The starting design is a 64-residue minibinder that lays its third strand alongside a strand of a DUF1080 domain-containing protein from Bacteroidales, with its second helix resting against the neighboring surface. All structures here are models, and the effects on binding are computed estimates that have not been tested at the bench.

Target sequence: MKKTIGIMTLALATTMVTYAQSFKETFDANSLEWTECAYESNSGTAIIDGGKMTIISKGENKGLGIALTALSGVATKVGANTFFETHCYAPLDVQKPFKIRTHVNIQKLASDRTTGLVFNYKDGGNFYCFNFNNEMVRFERHVDGAVVGVIQQGVIWKDKKKVDQEWELISDGQVLTFIVDGIQILKVRYMPLEYTGFGYYTFGKQELAVDDVEFIQL

Starting binder: NELEEFLKSYFGDAEVEVEEKDGKLRIYIIVYKDGKPYQTMSFSSYRYFFEYFGEDELPDFLFT

In silico complex, binder last:
């Protein structure tokens, strides 16, 4: 009995280490202990209810296209115009290949707002971000509260009115790839991943409804 | 400067600006396709630029 109990305990611990192979958050409950923001703040709200996470960001919709084009370089998004305060800890070994797939409804594709994913999230000053609008997509590296690297590229959308979307983030150890509705919209050189923090990003006044997110260890 | 010319050659049809103001360095790269901006890159230091590209990609970079 005692020897069997010890073996079961070790096997259980080993099983918990390997549990990061695949997990799907459906938002029927807050299964991954997402940080919720139920009270309107300077940045917005995020509420899990009814099988979805609804995110409503506070901000001003501005002509981001001009500010995000050619010689602007680093676009600083601070204060009330960004919302990315809700996150989970992805059940993944982020130093091995993985895919994250999520189904979202966005308010709309427009030049005056962005949306996307936050990952490798340590805290509000240290994370990676992919975000896009109707014209462009960006990868941002944040270190100690500063944006230290930006890769930005134009996007050609098949259907600019399609608001029910599938997003994928793929890390294969050579590149980080962001995909929307099966279209690779940005691929960047692999950056080291250390943290499992994962969430959703908005700039400007935006509403997202997240139906699910699936974490797949490859 | 020499870094700007190297980066223009590396990326092809590109504009490169390396600016230092008040002790802060910024590296801007605009890659063109068909005469229009295609991809923009910016970094706040040589460190973050090299961390992005990797030393293996640019082993003969001359920097002091």
């Amino acid at each position: 009995m005692k020897k069997t109990i010890g073996i079961m305990t070790l096997a259980l611990a080993t099983t918990m280490v390997t549990y990061a192979q695949s997990f799907k958050e459906t938002f029927d409950a807050n299964s991954l202990e997402w940080t919720e923001c139920a009270y309107e703040s300077n940045s917005g709200t995020a509420i899990i209810d009814g099988g979805k996470m609804t995110i409503i960001s506070k901000g001003e919709n501005k002509g981001l296209g001009i500010a995000l084009t050619a010689l602007s370089g680093v676009a600083t998004k601070v204060g009330a115009n960004t919302f990315f305060e809700t996150h989970c800890y992805a059940p993944l070994d982020v130093q091995k290949p993985f895919k994250i797939r999520t189904h979202v409804n966005i308010q709309k594709l427009a030049s005056d707002r962005t949306t996307g994913l936050v990952f490798n999230y340590k805290d509000g000053g240290n994370f990676y971000c992919f975000n896009f609008n109707n014209e462009m997509v960006r990868f941002e590296r944040h270190v100690d509260g500063a944006v230290v690297g930006v890769i930005q590229q134009g996007v050609i959308w098949k259907d600019k009115k399609k608001v029910d979307q599938e997003w994928e983030l793929i890390s294969d150890g050579q590149v980080l790839t962001f995909i929307v509705d099966g279209i690779q919209i940005l691929k960047v050189r692999y950056m080291p991943l250390e943290y499992t923090g994962f969430g959703y990003y908005t700039f400007g006044k935006q509403e997202l409804a997240v139906d699910d997110v699936e974490f797949i260890q490859l | 400067n020499e870094l700007e010319e190297f980066l223009k050659s590396y990326f092809g049809d590109a504009e490169v600006e390396v600016e230092e103001k008040d002790g802060k360095l910024r590296i801007y790269i605009i890659v063109y396709k068909d005469g229009k901006p295609y991809q923009t890159m910016s970094f706040s230091s040589y460190r973050y630029f090299f961390e992005y590209f990797g030393e293996d990609e640019l082993p003969d970079f001359l920097f002091t």

The strands pair through backbone hydrogen bonds from binder T40, S42 and S44 to target Q152, V150 and V148, respectively. Along that stretch, binder Y38 lies against target Q153, Q39 hydrogen bonds to it, Q39 and M41 touch target I151, and F43 covers target G149. From the helix, Y48 rests on target R141, V143 and V148, and E51 forms a salt bridge with R141. Binder Y52 sits among target I151, V188, R189 and M191, and both Y52 and F53 hydrogen bond to R189. Each mutant below is compared with the parent sequence, meaning the best design up to that point.

T64N ranks about the same as the starting design and is not kept. This is the binder's C-terminal residue, and neither threonine nor asparagine makes a lasting contact with the target there.

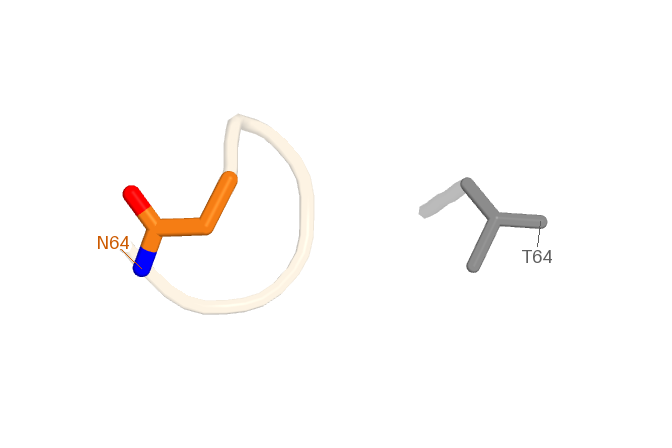
T64N is shown with the old side chain in gray and the new in orange, with no target residue (blue in close-ups) near enough to appear. In every panel, a dashed line is a polar contact in that particular model; the description keeps to bonds found in a majority of the models.

With F43D, computed binding goes down sharply. The phenylalanine on binder strand 3 lies over target G149, whereas the mutant has no reliable modeled placement. Glycine leaves a flat patch of backbone that a ring can cover, and a short, charged aspartate is probably a poor substitute. F43 stays.

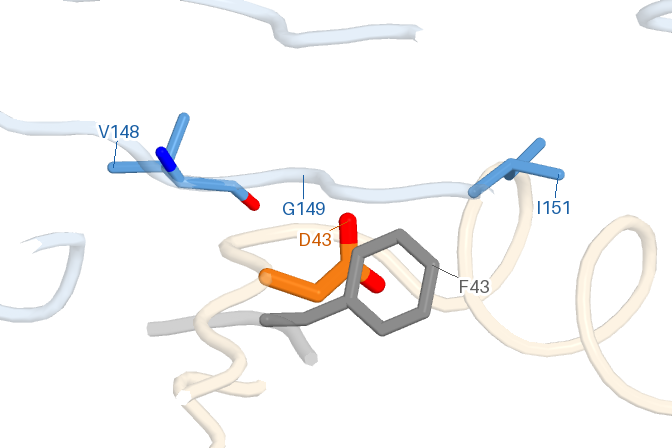
F43D is shown with target V148, G149 and I151.

T40V ranks far worse and is dropped. Binder T40 pairs with target Q152 through its backbone, which valine could do in principle, yet the mutant cannot be placed on the target with confidence. Valine has nearly the same shape, with a methyl in place of the hydroxyl, so the hydroxyl may matter, although the contacts do not show how.

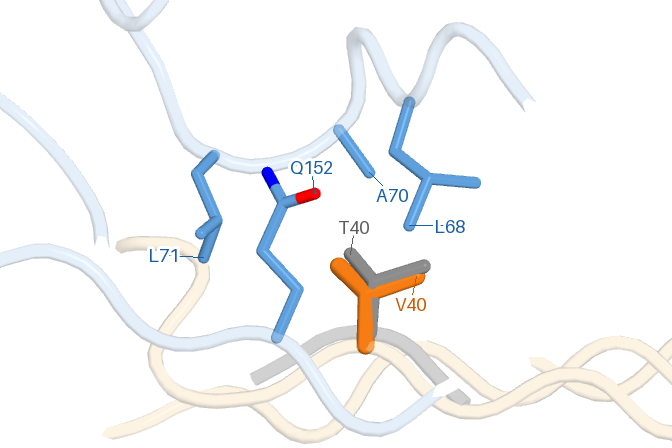
T40V appears alongside target L68, A70, L71 and Q152.

T40N is predicted to be harmful, so threonine remains. Asparagine preserves the backbone bond to target Q152, but farther along the strand, binder F43 loses its contact with target G149. Polarity alone does not appear to replace threonine, and the swap may subtly change how the strand sits.

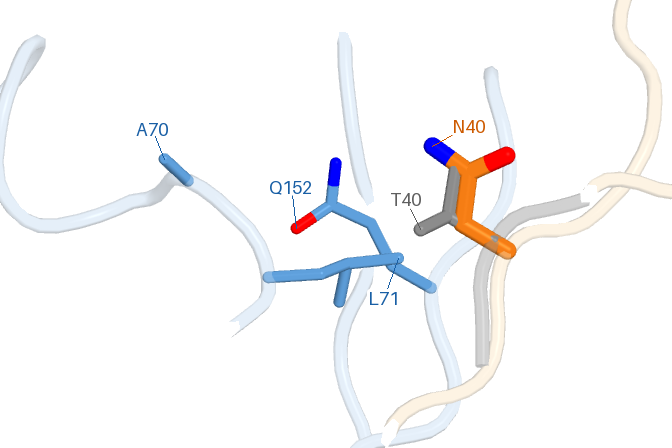
Target A70, L71 and Q152 are drawn around T40N.

T40M also ranks worse and is discarded. Methionine keeps the backbone bond and adds packing against target L71 and Q152, while binder Y38 gains a backbone bond to target G154. However, binder F43 shifts from target G149 to I151, and binder Y52 loses its hydrogen bond to the backbone of target R189, so the new contacts come at the expense of existing ones. Taken together, the swaps at position 40 suggest a preference for threonine's compact, hydroxyl-bearing side chain.

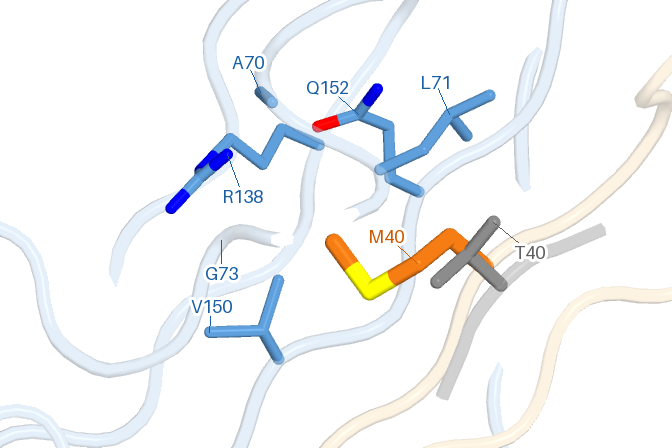
T40M is shown among target A70, L71, G73, R138, V150 and Q152.

F43Y sends computed binding far down and is not kept. Where phenylalanine covered target G149, adding just a hydroxyl leaves the binder without a dependable docked position. Both aspartate and tyrosine introduce polar oxygen, so a reasonable inference is that this spot needs a wholly nonpolar side chain.

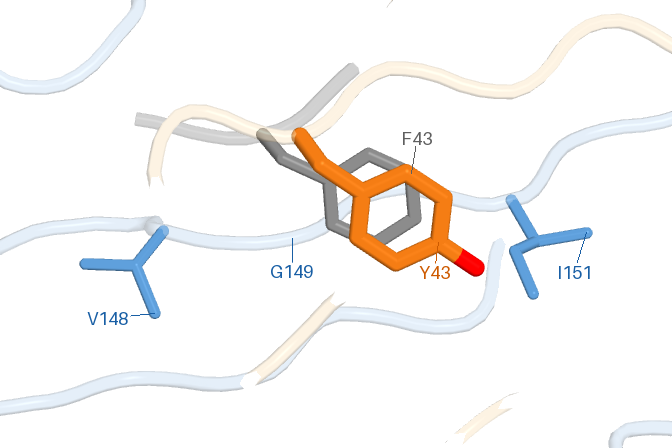
The view of F43Y includes target V148, G149 and I151.

F61A ranks better and becomes the parent sequence. Position 61 lies in the binder's C-terminal loop, with no persistent target contact before or after the swap. Elsewhere, binder R26 gains a hydrogen bond to the backbone of target V147, and binder Y38 eases away from target Q153. Removing a bulky ring may let the binder settle differently, but the contacts give no direct explanation.

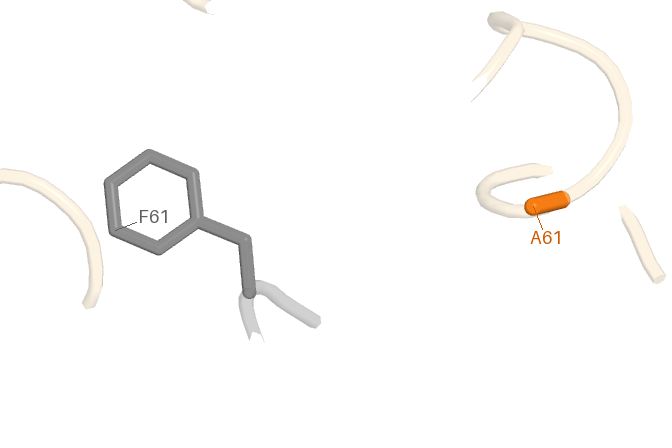
F61A is shown with the old binder overlaid on the new pose and no target residue within range.

G54S is predicted to be harmless but brings no gain, so glycine stays. Either residue in this binder loop only grazes target R189. Binder I30 picks up a contact with target L71, while Y52 loses its packing against target V188 and F53 loses its backbone bond to R189. These changes may roughly offset one another.

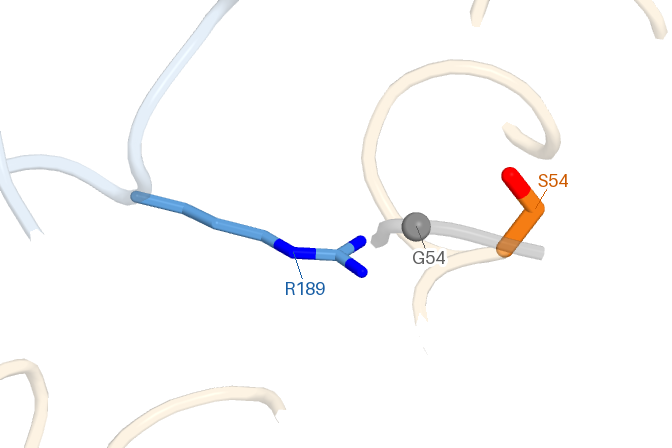
G54S is drawn next to target R189.

Y52K is predicted to be very harmful and is rejected. The tyrosine on binder helix 2 fits against target I151, V188, R189 and M191, and hydrogen bonds to R189 through both its backbone and its side chain. With lysine, no convincing complex emerges. A flexible, positively charged chain is probably ill suited to a largely hydrophobic site bordered by arginine.

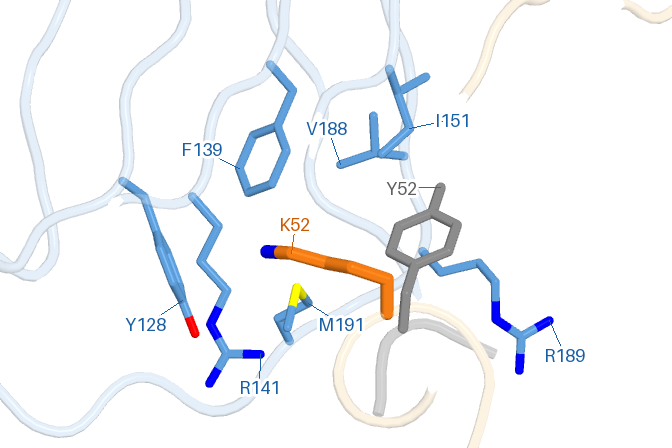
Y52K is overlaid on the earlier pose, with target residues including I151, V188, R189 and M191.

Y52L ranks far worse too, leaving tyrosine in place. Leucine still touches target I151, but the packing against V188, R189 and M191 disappears, along with the hydrogen bonds from binder positions 52 and 53 to R189. Hydrophobicity alone seems insufficient. Both lysine and leucine lack the broad ring and terminal hydroxyl that presumably let tyrosine span this site.

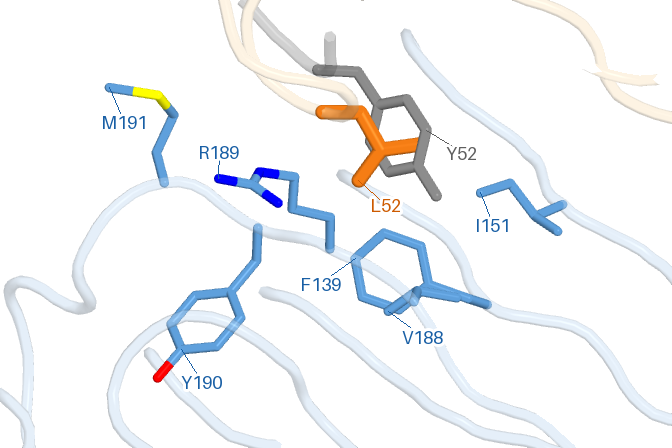
Y52L is shown with target F139, I151, V188, R189, Y190 and M191.

Computed binding goes up with Y10I, and the parent sequence becomes Y10I/F61A. In the F61A design, this tyrosine on binder helix 1 leans on target R189 and hydrogen bonds to it, whereas isoleucine hardly reaches it. The hydrogen bonds from binder R26 to target V147 and from binder F53 to R189 also go, as does the packing of binder S44 against target V148. These losses do not explain the improvement. Isoleucine might suit the binder's own fold better, but that is conjecture.

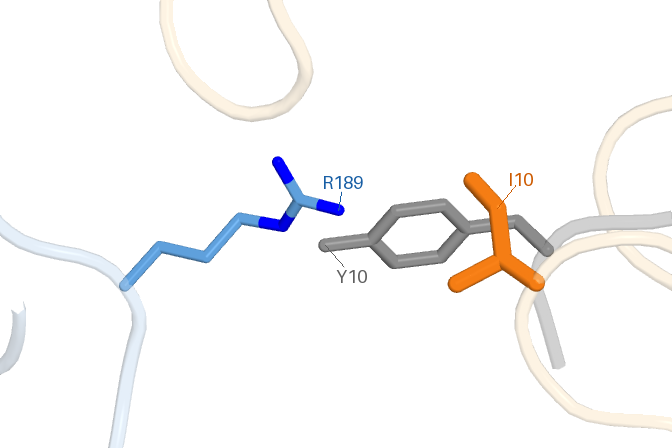
Y10I appears beside target R189.

Y48H ranks far below the new parent sequence and is dropped. The tyrosine on binder helix 2 spans target R141, V143 and V148, while histidine keeps only V148. Binder T40 gains a hydrogen bond to target Q152 and binder S44 regains its packing against V148, but these do not make up the loss. The smaller, more polar ring probably covers the valines and the arginine side chain less well.

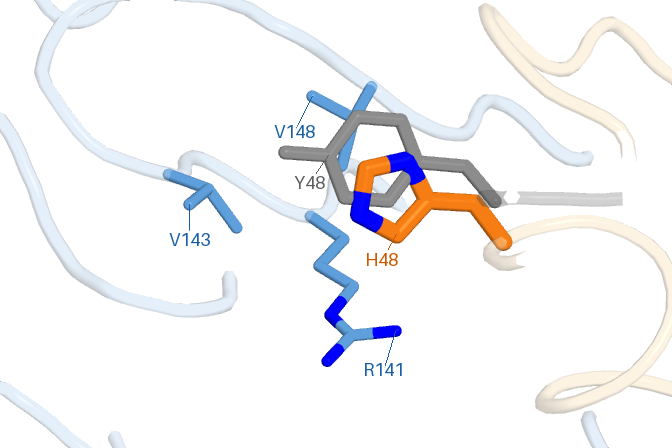
Target R141, V143 and V148 are shown with Y48H.

S42T leaves computed binding essentially unchanged, and serine is retained. Both residues make the same backbone hydrogen bond from binder strand 3 to target V150. Threonine keeps the hydroxyl, and there appears to be room for its extra methyl.

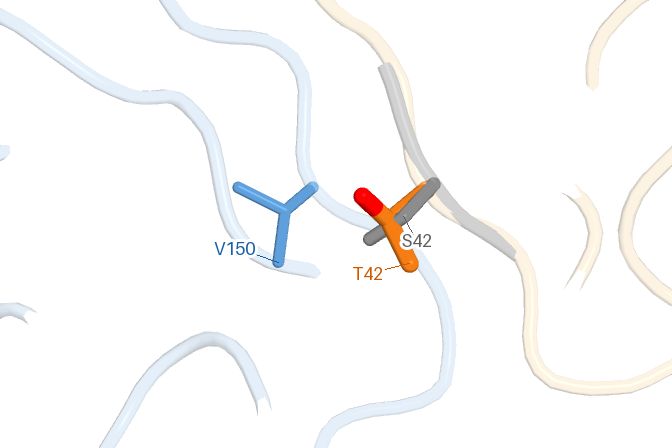
S42T is drawn with target V150.

L58P ranks level with the parent sequence and is not adopted. Neither residue holds a contact with the target, although binder F53 recovers its backbone bond to target R189. Proline restricts the backbone, which this loop of the binder seems able to accommodate.

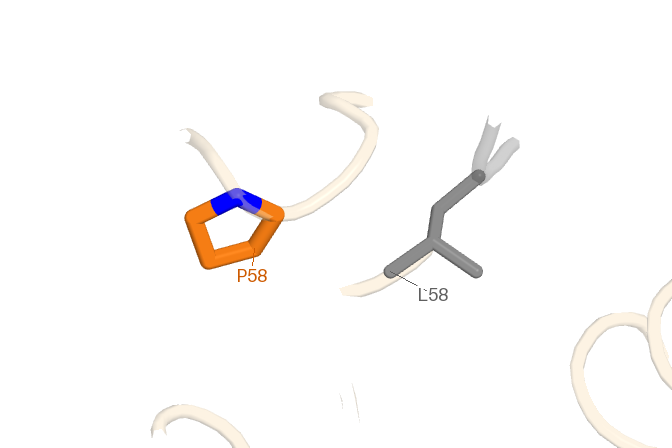
L58P is shown with the old binder superimposed on the new pose and no target residue close enough to draw.

Q39L is predicted to be strongly harmful, so glutamine stays. In the parent sequence, this strand 3 residue lies against target I151 and Q153 and hydrogen bonds to Q153. The mutant docks differently, with leucine against target V155, W157 and I183. The glutamine amide may help fix the strand's alignment, while leucine cannot make that bond and may favor another hydrophobic patch.

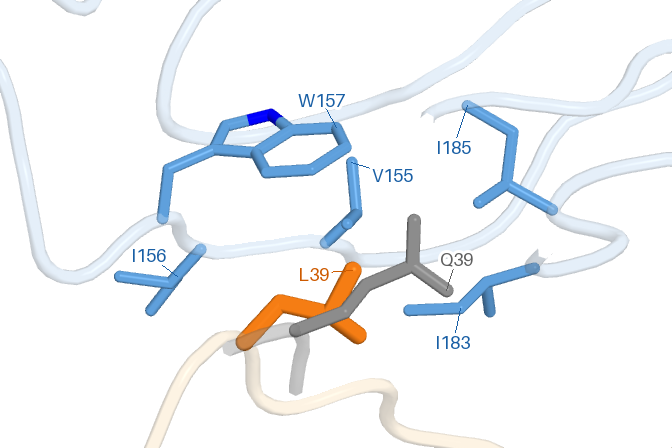
Q39L is shown with the old binder laid over the new pose, near target V155, I156, W157, I183 and I185.

T64N, now made on Y10I/F61A, is predicted to be neutral and is again left out. The binder's terminal residue still has no stable target contact. As with L58P, the backbone bond from binder F53 to target R189 returns without improving the ranking, which suggests that it counts for little by itself.

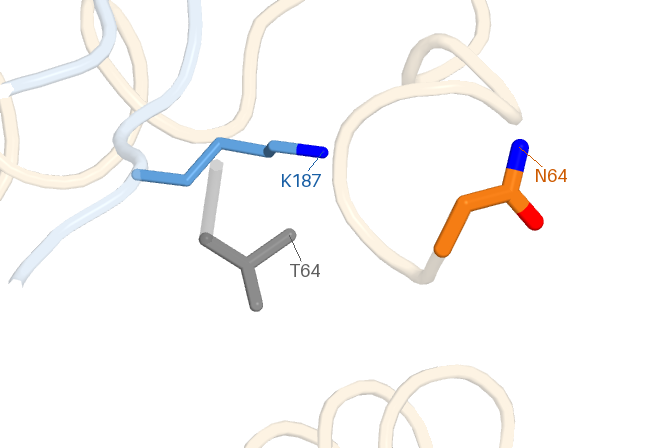
T64N is shown near target K187, with the old binder overlaid on the new pose.

Y38F makes no real difference to computed binding and is not carried forward. In this background, either ring on binder strand 3 only brushes target Q153 and G154, so the hydroxyl appears dispensable.

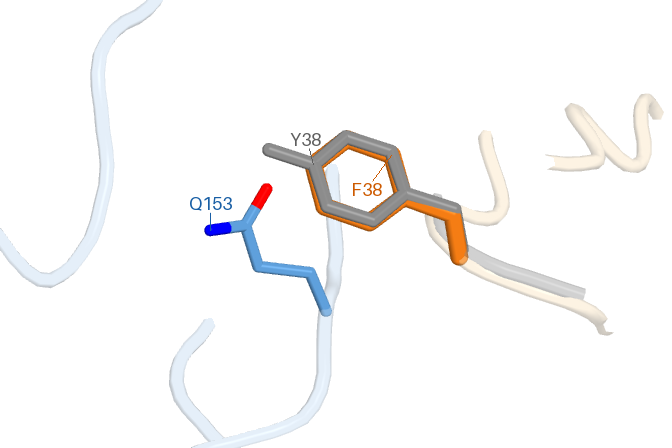
Y38F appears with target Q153.

The best design overall is Y10I/F61A, which ranks far better than the start and has a confidently predicted interface.

Final binder: NELEEFLKSIFGDAEVEVEEKDGKLRIYIIVYKDGKPYQTMSFSSYRYFFEYFGEDELPDALFT

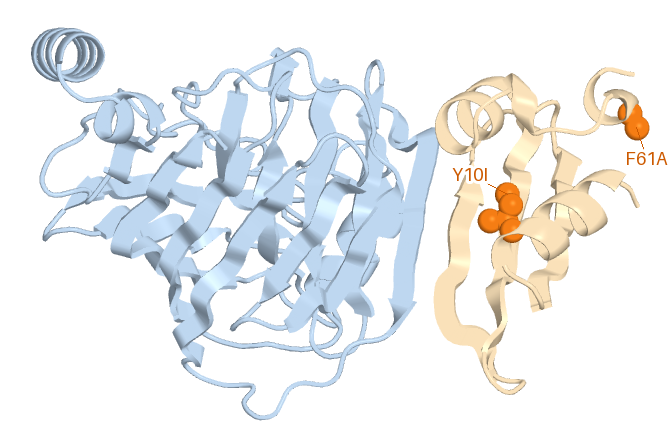
The final complex has the target in pale blue, the binder in pale orange, and the Y10I and F61A side chains as orange spheres.

For this target, the predictions favor a binder strand whose backbone at positions 40, 42 and 44 pairs with target Q152, V150 and V148. Along it, they prefer glutamine at 39 to hydrogen bond with target Q153, threonine at 40, and a nonpolar phenylalanine at 43 over target G149. Serine and threonine do equally well at 42. On the helix, they favor tyrosine at 48 across target R141, V143 and V148, and tyrosine at 52 reaching from target I151 to R189 and M191. The packing of binder M41 against I151 and the salt bridge from binder E51 to R141 persist, though neither was probed by a swap.

The swaps to avoid are those that put charge or extra polarity at binder position 43, shrink or remove the rings at 48 and 52, or take away the amide at 39 or the hydroxyl at 40, however conservative they look. The predicted gains come from outside that core, with isoleucine at 10 and alanine at 61 replacing larger aromatic residues.